# Tuning an antibody against a Bacillota conserved domain protein

The target, a conserved domain protein from Bacillota: MENIIGISEAARLIGIAEQPLRCMLKSNKCTFGVAYKREGSTRHIYRIDKNALDRCLKGEQNLFKN

The starting antibody Fv: VH: EVQLVESGGGLVQPGGSLKLSCAASGFYFRFFYVHWVRQASGKGLEWVGRIKTKFDNYATAYAASMRGRLTISRDDSKNTAFLQMNSLKSDDTAMYYCVITIEPAPAQWGQGTLVTVSS VL: DIVMTQSPLSLSVTPGEPASISCRSSQSLVDSDGHTYLEWYLQKPGQSPQPLIYLASYRESGVPDRFSGSGSGTDFTLKIIRVEAEDAGTYYCMQNLQDPLTFGQGTRLEIK

Structure prediction before any mutation:
């Protein structure tokens, strides 16, 4: 079962502030989450896969795509 | 809480060697590039080199001005990076800072360790 | 190497008045990810540089909102709306687009 977490928890797990993490996700370079806008919205939605992030935190996977 | 603590500075004679350490805590050190930046008293900031991550094969780069006198390494299991300096000259006297980066987050700086090269 | 040029190199400001510091890079600091890799720092005597602004315009956590950064490409500005005594020190811009990291020469801000 996929486990989705928010920005606040993910930022704490990585050890960075929330705004840099939002910027990181908006760059579309992360292996552990995405940022997107719903049609008609100016605000981003962030979805972070806890299982993917945990693999990164264990050193099994890079935070960033090749 | 992110912390970076440099150590290993001190007084050394010209031609000598020193190994500086940067101990990290409060974050996943293995994902960050580690840079060394120095500042002579009353002068500006000068980058001396950096080491990338495991996923970049720990690739290093050095300032041309340091001419093969430096080696940067890291031990991710100990959350520590190192700057080995050899053939030190008096104009290497400076405060040495450990600086970590992870795109696109802002760089984070330690408090520095002073290296004095004098006879 | 990307050359960073600051102006002015020295600035004396009455408390409560605005201050503006310019930084110019020898090439664009915009990366393929759309971000502009320009940072601003304040260094007080005897201290390490403390971060103020990253990605040209984002304030670092804990930095007062009287500080703002602007610019894109090669021309950047740090503004302080109303200078306070604690703002005294040397301001540096830095590019974090490519190795080597390079810095402006610094702008010393004095409070009259």
């Amino acid at each position: 079962m996929e486990n989705i977490i928010g920005i606040s928890e993910a930022a704490r797990l990585i050890g960075i502030a929330e705004q840099p993490l939002r910027c990181m996700l908006k760059s579309n370079k992360c292996t552990f989450g995405v940022a997107y806008k719903r049609e008609g919205s100016t605000r981003h939605i962030y979805r972070i896969d806890k299982n993917a992030l945990d693999r990164c935190l264990k050193g099994e996977q890079n935070l960033f795509k090749n | 809480e992110v912390q970076l603590v440099e150590s290993g500075g001190g007084l050394v004679q010209p031609g000598g060697s020193l190994k500086l350490s940067c101990a990290a805590s409060g974050f996943y050190f293995r994902f960050f590039y580690v840079h060394w930046v120095r500042q002579a008293s009353g002068k500006g900031l000068e980058w001396v080199g950096r080491i990338k991550t495991k996923f970049d094969n720990y690739a290093t780069a050095y300032a041309a001005s340091m001419r093969g006198r430096l080696t940067i390494s890291r031990d991710d299991s100990k959350n520590t990076a190192f700057l080995q300096m050899n053939s030190l000259k008096s104009d290497d006297t400076a405060m040495y800072y450990c600086v970590i980066t992870i795109e696109p987050a802002p760089a984070q700086w330690g408090q520095g360790t002073l290296v004095t090269v004098s006879s | 190497d990307i050359v960073m040029t600051q102006s002015p190199l020295s600035l004396s400001v009455t408390p409560g008045e605005p201050a503006s510091i310019s930084c110019r890079s020898s090439q664009s600091l915009v990366d393929s990810d759309g971000h502009t890799y320009l940072e601003w720092y304040l260094q007080k005597p005897g201290q390490s540089p403390q971060p103020l602004i990253y990605l040209a315009s984002y304030r670092e956590s804990g930095v007062p909102d009287r500080f703002s950064g602007s610019g894109s490409g090669t021309d950047f500005t740090l503004k302080i709306i109303r200078v306070e005594a604690e703002d005294a020190g040397t301001y540096y811009c830095m590019q974090n687009l490519q190795d080597p990291l390079t810095f402006g020469q610094g702008t010393r801000l004095e409070i009259k």

Numbering is sequential along each chain. Antibody residues are marked VH or VL, and unmarked residues belong to the target.

At the site, VH CDR-H3 and the VL loops surround a helical face bearing Gln19, Pro20, Cys23 and Met24, with Lys29 in the following loop. VH CDR-H1 and CDR-H2 meet a patch that includes Ile14, Leu57 and the loop from Gln61 to Leu63.

All structures and outcomes here are computed, with nothing measured in a lab. Each trial is compared with the parent sequence, the best design so far.

## 1. VH P104A

Is VH P104A predicted to be good or bad for binding?

Result: Good, and the change is carried forward. In CDR-H3, alanine rests against Cys23 and Met24 as proline did. VH Glu103 gains contact with Phe64 and VL Arg59 a backbone hydrogen bond to Gln19, while VL His35 loses its bond to Ser27. Removing the ring may let the loop settle more comfortably.

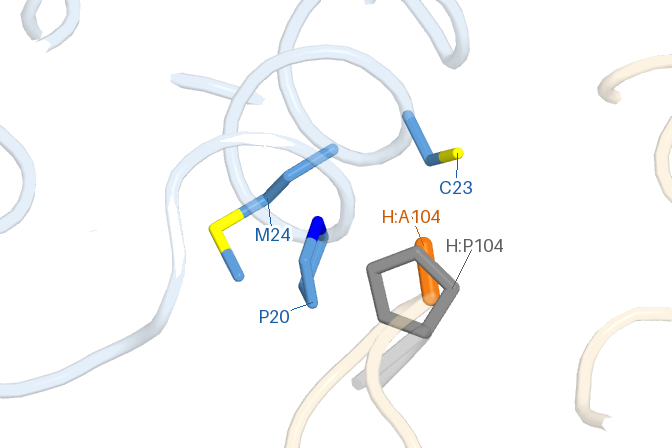
VH P104A, with the old side chain gray, the new one orange, and target Pro20, Cys23 and Met24 blue. Throughout, dashed lines are the polar contacts of just the one model drawn; a bond that most other predictions lack is treated as absent in the text.

## 2. VL H35N

What does VL H35N do to the modelled interaction?

Result: It loosens it, so the parent sequence stays. The CDR-L1 histidine lies against Cys23 and hydrogen-bonds to its backbone. The smaller asparagine only grazes Cys23 and Ser27, apparently unable to do either job.

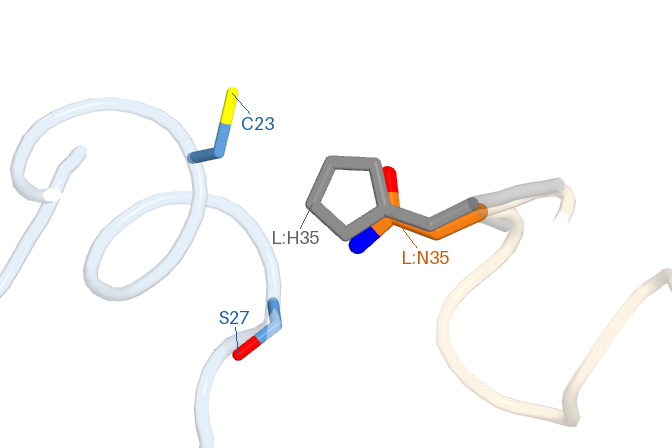
VL H35N beside target Cys23 and Ser27.

## 3. VH A104F

VH A104F would impair predicted recognition of the target. True?

Result: True, and severely; alanine stays. Phenylalanine extends past Cys23 and Met24 to Ser27 and Lys29, but VL Asp33 loses contact with Ser27 and VL His35 its bond to Cys23. The ring probably crowds CDR-L1.

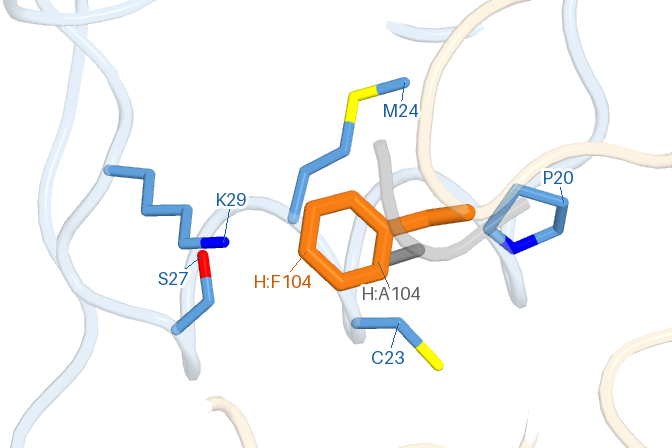
VH A104F among target Pro20, Cys23, Met24, Ser27 and Lys29.

## 4. VL D31L

Does VL D31L damage predicted binding?

Result: It does, and the change is dropped. The CDR-L1 aspartate forms a salt bridge with Lys29. Leucine hardly reaches that lysine and has no charge to pair with it, which likely explains the loss.

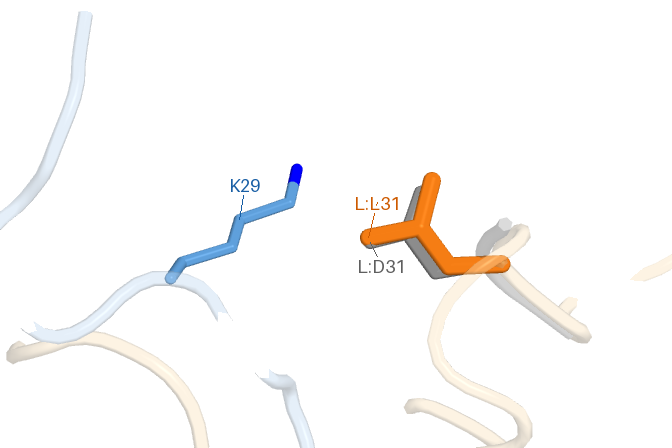
VL D31L beside target Lys29.

## 5. VL Y58S

Is VL Y58S good or bad for computed binding?

Result: Bad, so tyrosine stays. Its ring in CDR-L2 covers Gln19 and Cys23, whereas serine, presumably too short, finds no lasting contact.

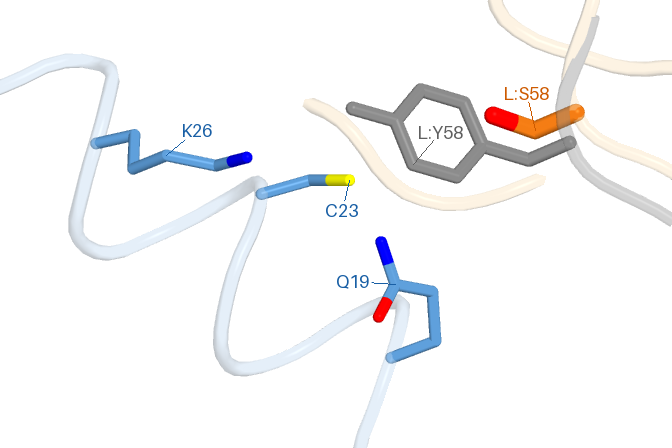
VL Y58S near target Gln19, Cys23 and Lys26.

## 6. VH G26P

How does VH G26P affect the predicted interaction?

Result: Nothing notable happens, and the parent sequence stays. Glycine only brushes Gly15, and proline makes no stable contact. VH Tyr28 trades Leu57 for Gly15, but this edge of CDR-H1 seems to matter little.

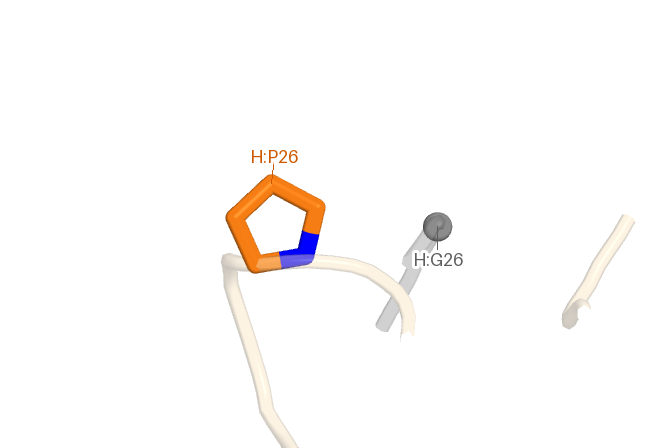
VH G26P, with the old binder laid onto the new pose and no target residue close enough to draw.

## 7. VH A104S + VL Y58M

VH A104S + VL Y58M would impair modelled recognition. True?

Result: True, by a wide margin; neither is kept. Polar serine gives up alanine's snug fit against Cys23 and Met24, and methionine keeps Gln19 but loses Cys23. The salt bridge from VL Asp31 to Lys29 also goes, though new hydrogen bonds form nearby. Poorer packing on the helix may be responsible, through either change or both.

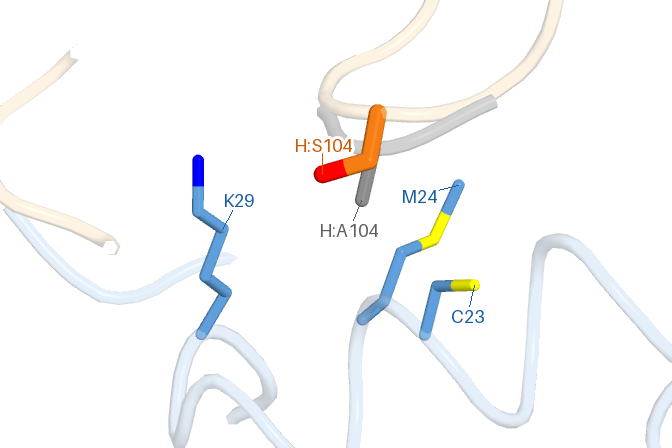
VH A104S beside target Cys23, Met24 and Lys29.

## 8. VH I102V + A104K

Is VH I102V + A104K expected to damage binding?

Result: Yes, heavily, and both are dropped. In the parent sequence, these positions meet nonpolar Cys23, Met24 and Phe64. The variant cannot be placed reliably on the target, so its contacts are unknown. A long, charged lysine plausibly fits badly here, but shortening the isoleucine may also hurt.

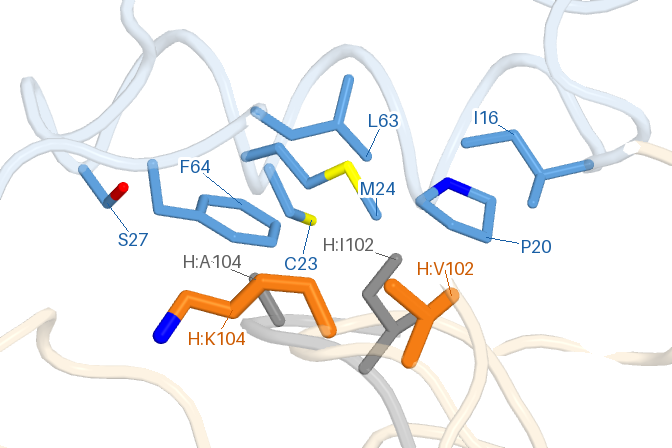
VH I102V + A104K with target residues including Cys23, Met24 and Phe64.

## 9. VH E103K + VL Y54Q

Good or bad for predicted binding: VH E103K + VL Y54Q?

Result: Very bad; the parent sequence stays. Lysine still touches Lys29 and Phe64, but the glutamate's salt bridge to Lys29 disappears, as do those from VL Asp31 and VL Asp33. In the VL framework, glutamine loses tyrosine's hydrogen bond to Gln19 and its close fit against Gln19 and Pro20. Charge repulsion and lost packing could both contribute.

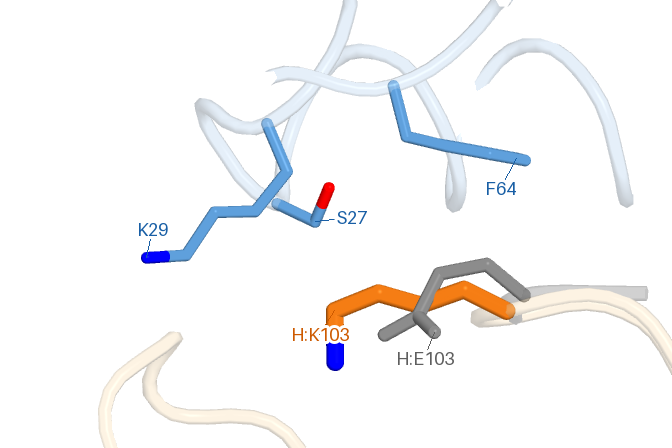
VH E103K near target Ser27, Lys29 and Phe64.

## 10. VL H35I

What does VL H35I do to the computed interaction?

Result: It loosens it greatly, so histidine stays. Isoleucine's side chain cannot hydrogen-bond to the Cys23 backbone and only skims Cys23 and Ser27. Together with asparagine's result, this suggests that histidine's shape and polarity both count.

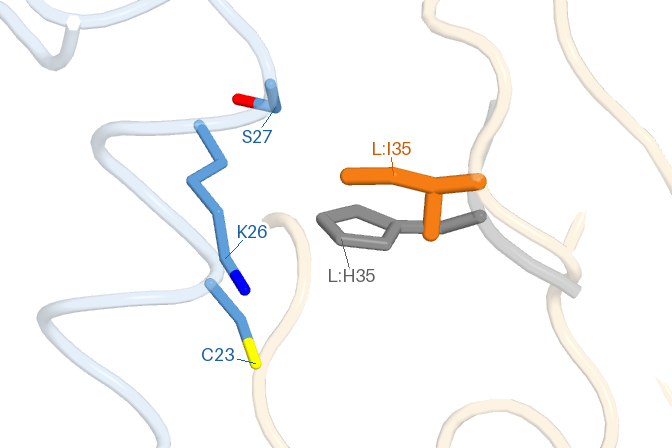
VL H35I near target Cys23, Lys26 and Ser27.

## 11. VH K54H + F55T

VH K54H + F55T would impair predicted recognition. True?

Result: True, and sharply; neither is kept. In CDR-H2, histidine loses lysine's faint touch on Gly59, and threonine meets only Asn62 where phenylalanine also covered Gln61. Losing that ring is a plausible cause, though the changes are not tested separately.

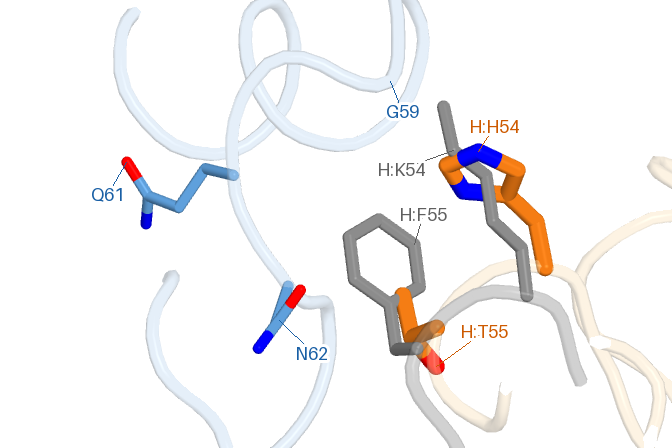
VH K54H + F55T beside target Gly59, Gln61 and Asn62.

## 12. VH R30F

Does VH R30F damage modelled binding?

Result: It doesn't; predicted binding improves, and the change joins the parent sequence. In CDR-H1, arginine's hydrogen bond to the Leu57 backbone gives way to a ring lying against Leu57 and Gly59. VH Lys54 and VH Phe55 also settle against Gly59, the lysine bonding to its backbone. Having no side chain, glycine may let a flat ring approach closely.

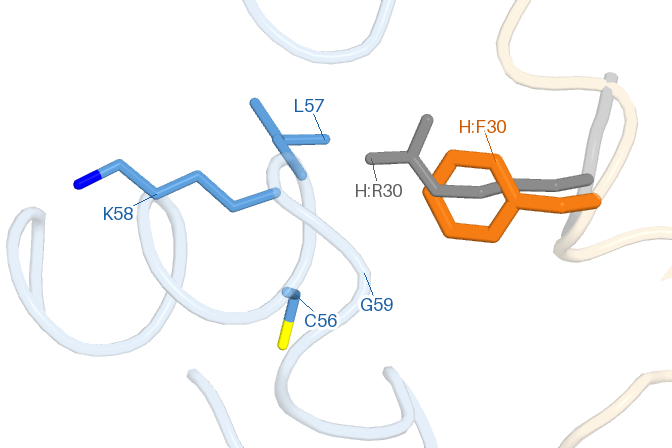
VH R30F beside target Cys56, Leu57, Lys58 and Gly59.

## 13. VH Y28W

Is VH Y28W expected to be good or bad for binding?

Result: Bad, so tyrosine stays in CDR-H1. Tryptophan keeps the contacts with Ile14 and Leu57 and adds a hydrogen bond to the Leu13 backbone. The contacts do not explain the decline.

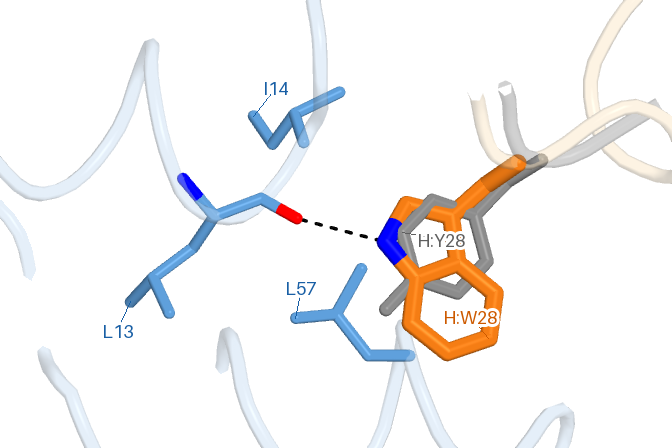
VH Y28W near target Leu13, Ile14 and Leu57.

## 14. VH F55Y

What does VH F55Y do to the predicted interaction?

Result: Little; it holds, and phenylalanine stays. Both rings cover Gln61 and Asn62. Tyrosine swaps packing against Gly59 for a hydrogen bond to its backbone, apparently an even trade.

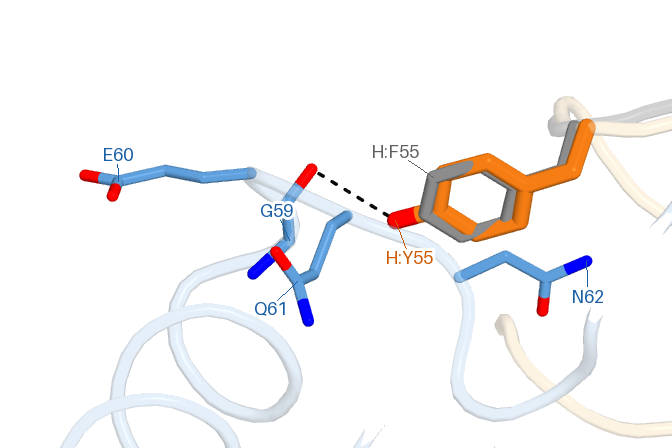
VH F55Y beside target Gly59, Glu60, Gln61 and Asn62.

## 15. VH E103W

VH E103W would impair computed recognition. True?

Result: Not true; it stays steady, and the parent sequence is retained. Tryptophan keeps the Phe64 contact and lies along Lys29, which loses its salt bridges to this position and VL Asp33. Packing against the lysine's hydrocarbon stem may compensate.

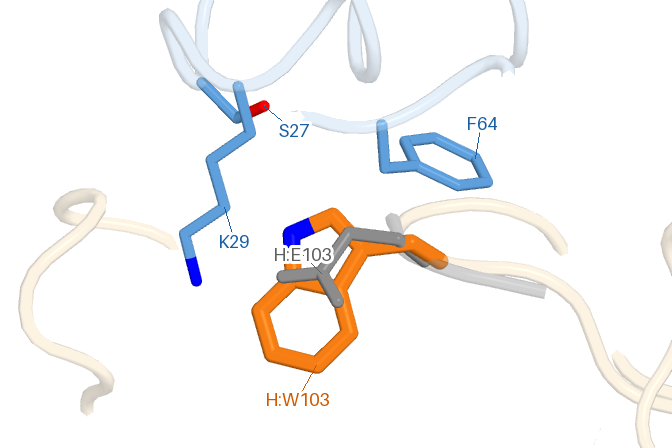
VH E103W near target Ser27, Lys29 and Phe64.

## 16. VH P106V

Does VH P106V damage predicted binding?

Result: It does, badly, so proline stays. Valine loses proline's contact with Pro20, while VH Ile102 leaves Met24 and VH Ala104 leaves Cys23. New contacts elsewhere do not rescue it. This proline probably holds CDR-H3 in shape.

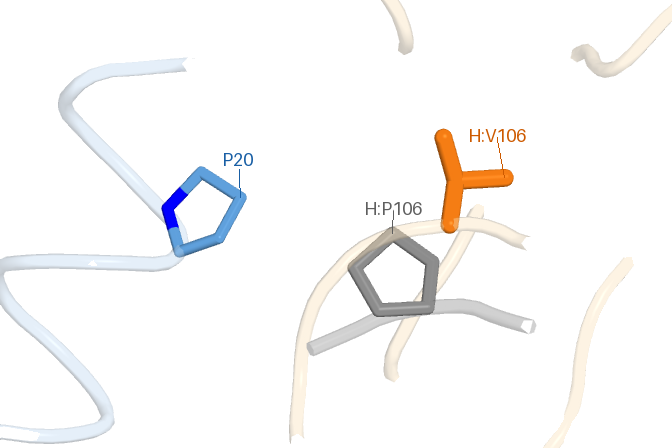
VH P106V beside target Pro20.

## 17. VH F31L + A105V

Good or bad for modelled binding: VH F31L + A105V?

Result: Good, and both are carried forward. In CDR-H1, leucine keeps Leu63 but gives up Cys56, Leu57 and Asn62. In CDR-H3, valine rests against Pro20, which alanine only grazed, while VH Ile102 loses Met24. A closer nonpolar fit at Pro20 may help, but neither change can be credited alone.

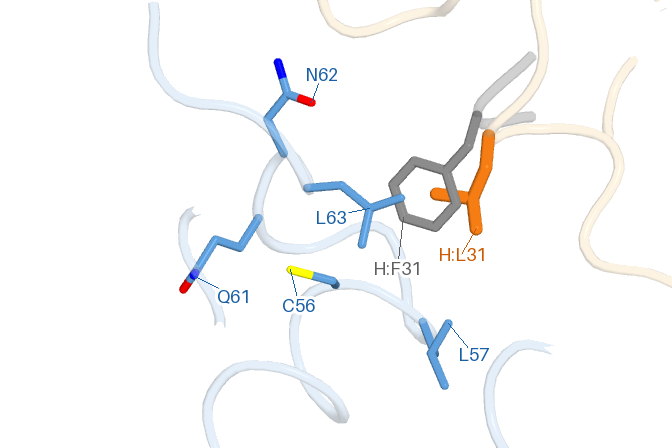
VH F31L among target Cys56, Leu57, Gln61, Asn62 and Leu63.

## 18. VH A107P

How does VH A107P affect the computed interaction?

Result: It holds, and alanine stays. Neither residue makes lasting contact with the target, and CDR-H3 seems to tolerate the added rigidity.

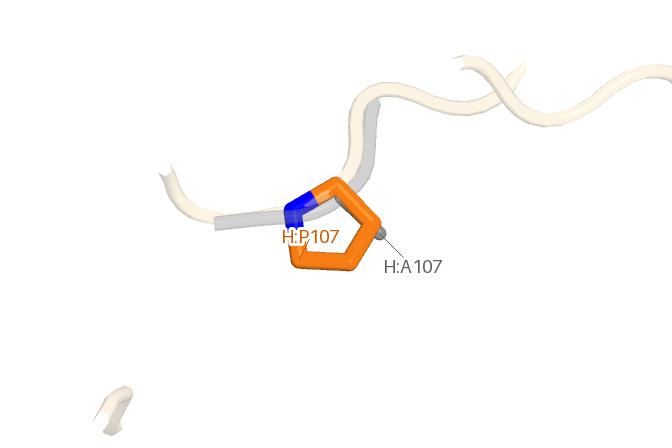
VH A107P, with no target residue close enough to draw.

## What the predictions favor

The best design carries VH R30F + F31L + P104A + A105V. It is predicted to bind far better than the start, with a confidently modelled interface.

Its sequence: VH: EVQLVESGGGLVQPGGSLKLSCAASGFYFFLFYVHWVRQASGKGLEWVGRIKTKFDNYATAYAASMRGRLTISRDDSKNTAFLQMNSLKSDDTAMYYCVITIEAVPAQWGQGTLVTVSS VL: DIVMTQSPLSLSVTPGEPASISCRSSQSLVDSDGHTYLEWYLQKPGQSPQPLIYLASYRESGVPDRFSGSGSGTDFTLKIIRVEAEDAGTYYCMQNLQDPLTFGQGTRLEIK

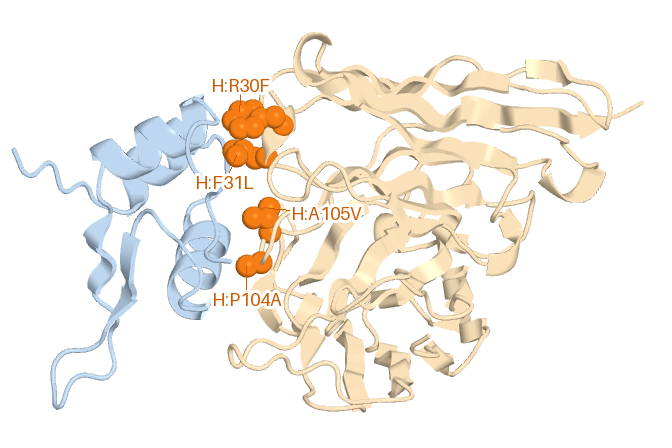
The final complex, with the target pale blue, the binder pale orange and side chains that differ from the start as orange spheres.

Along the helix from Gln19 to Met24, the predictions favor compact nonpolar residues in CDR-H3: VH Ala104, VH Val105 (tested only with VH Leu31) and VH Pro106. They also favor the surrounding rings of VL Tyr58, probably VL Tyr54, and VL His35, which bonds to the Cys23 backbone.

Lys29 is paired with acidic VL Asp31 and VL Asp33. VH position 103 accepts glutamate or tryptophan, and nonpolar VH Ile102 joins it against Phe64. On the other patch, the predictions favor VH Tyr28 and VH Phe30 around Leu57, with phenylalanine or tyrosine at VH position 55.

They argue against bulk at VH position 104 and against giving up VH Pro106, VL His35, the VL Tyr58 ring or the VL Asp31 charge. With less certainty, since these come from paired changes, they also disfavor polar or charged side chains at VH position 104 and a positive charge facing Lys29.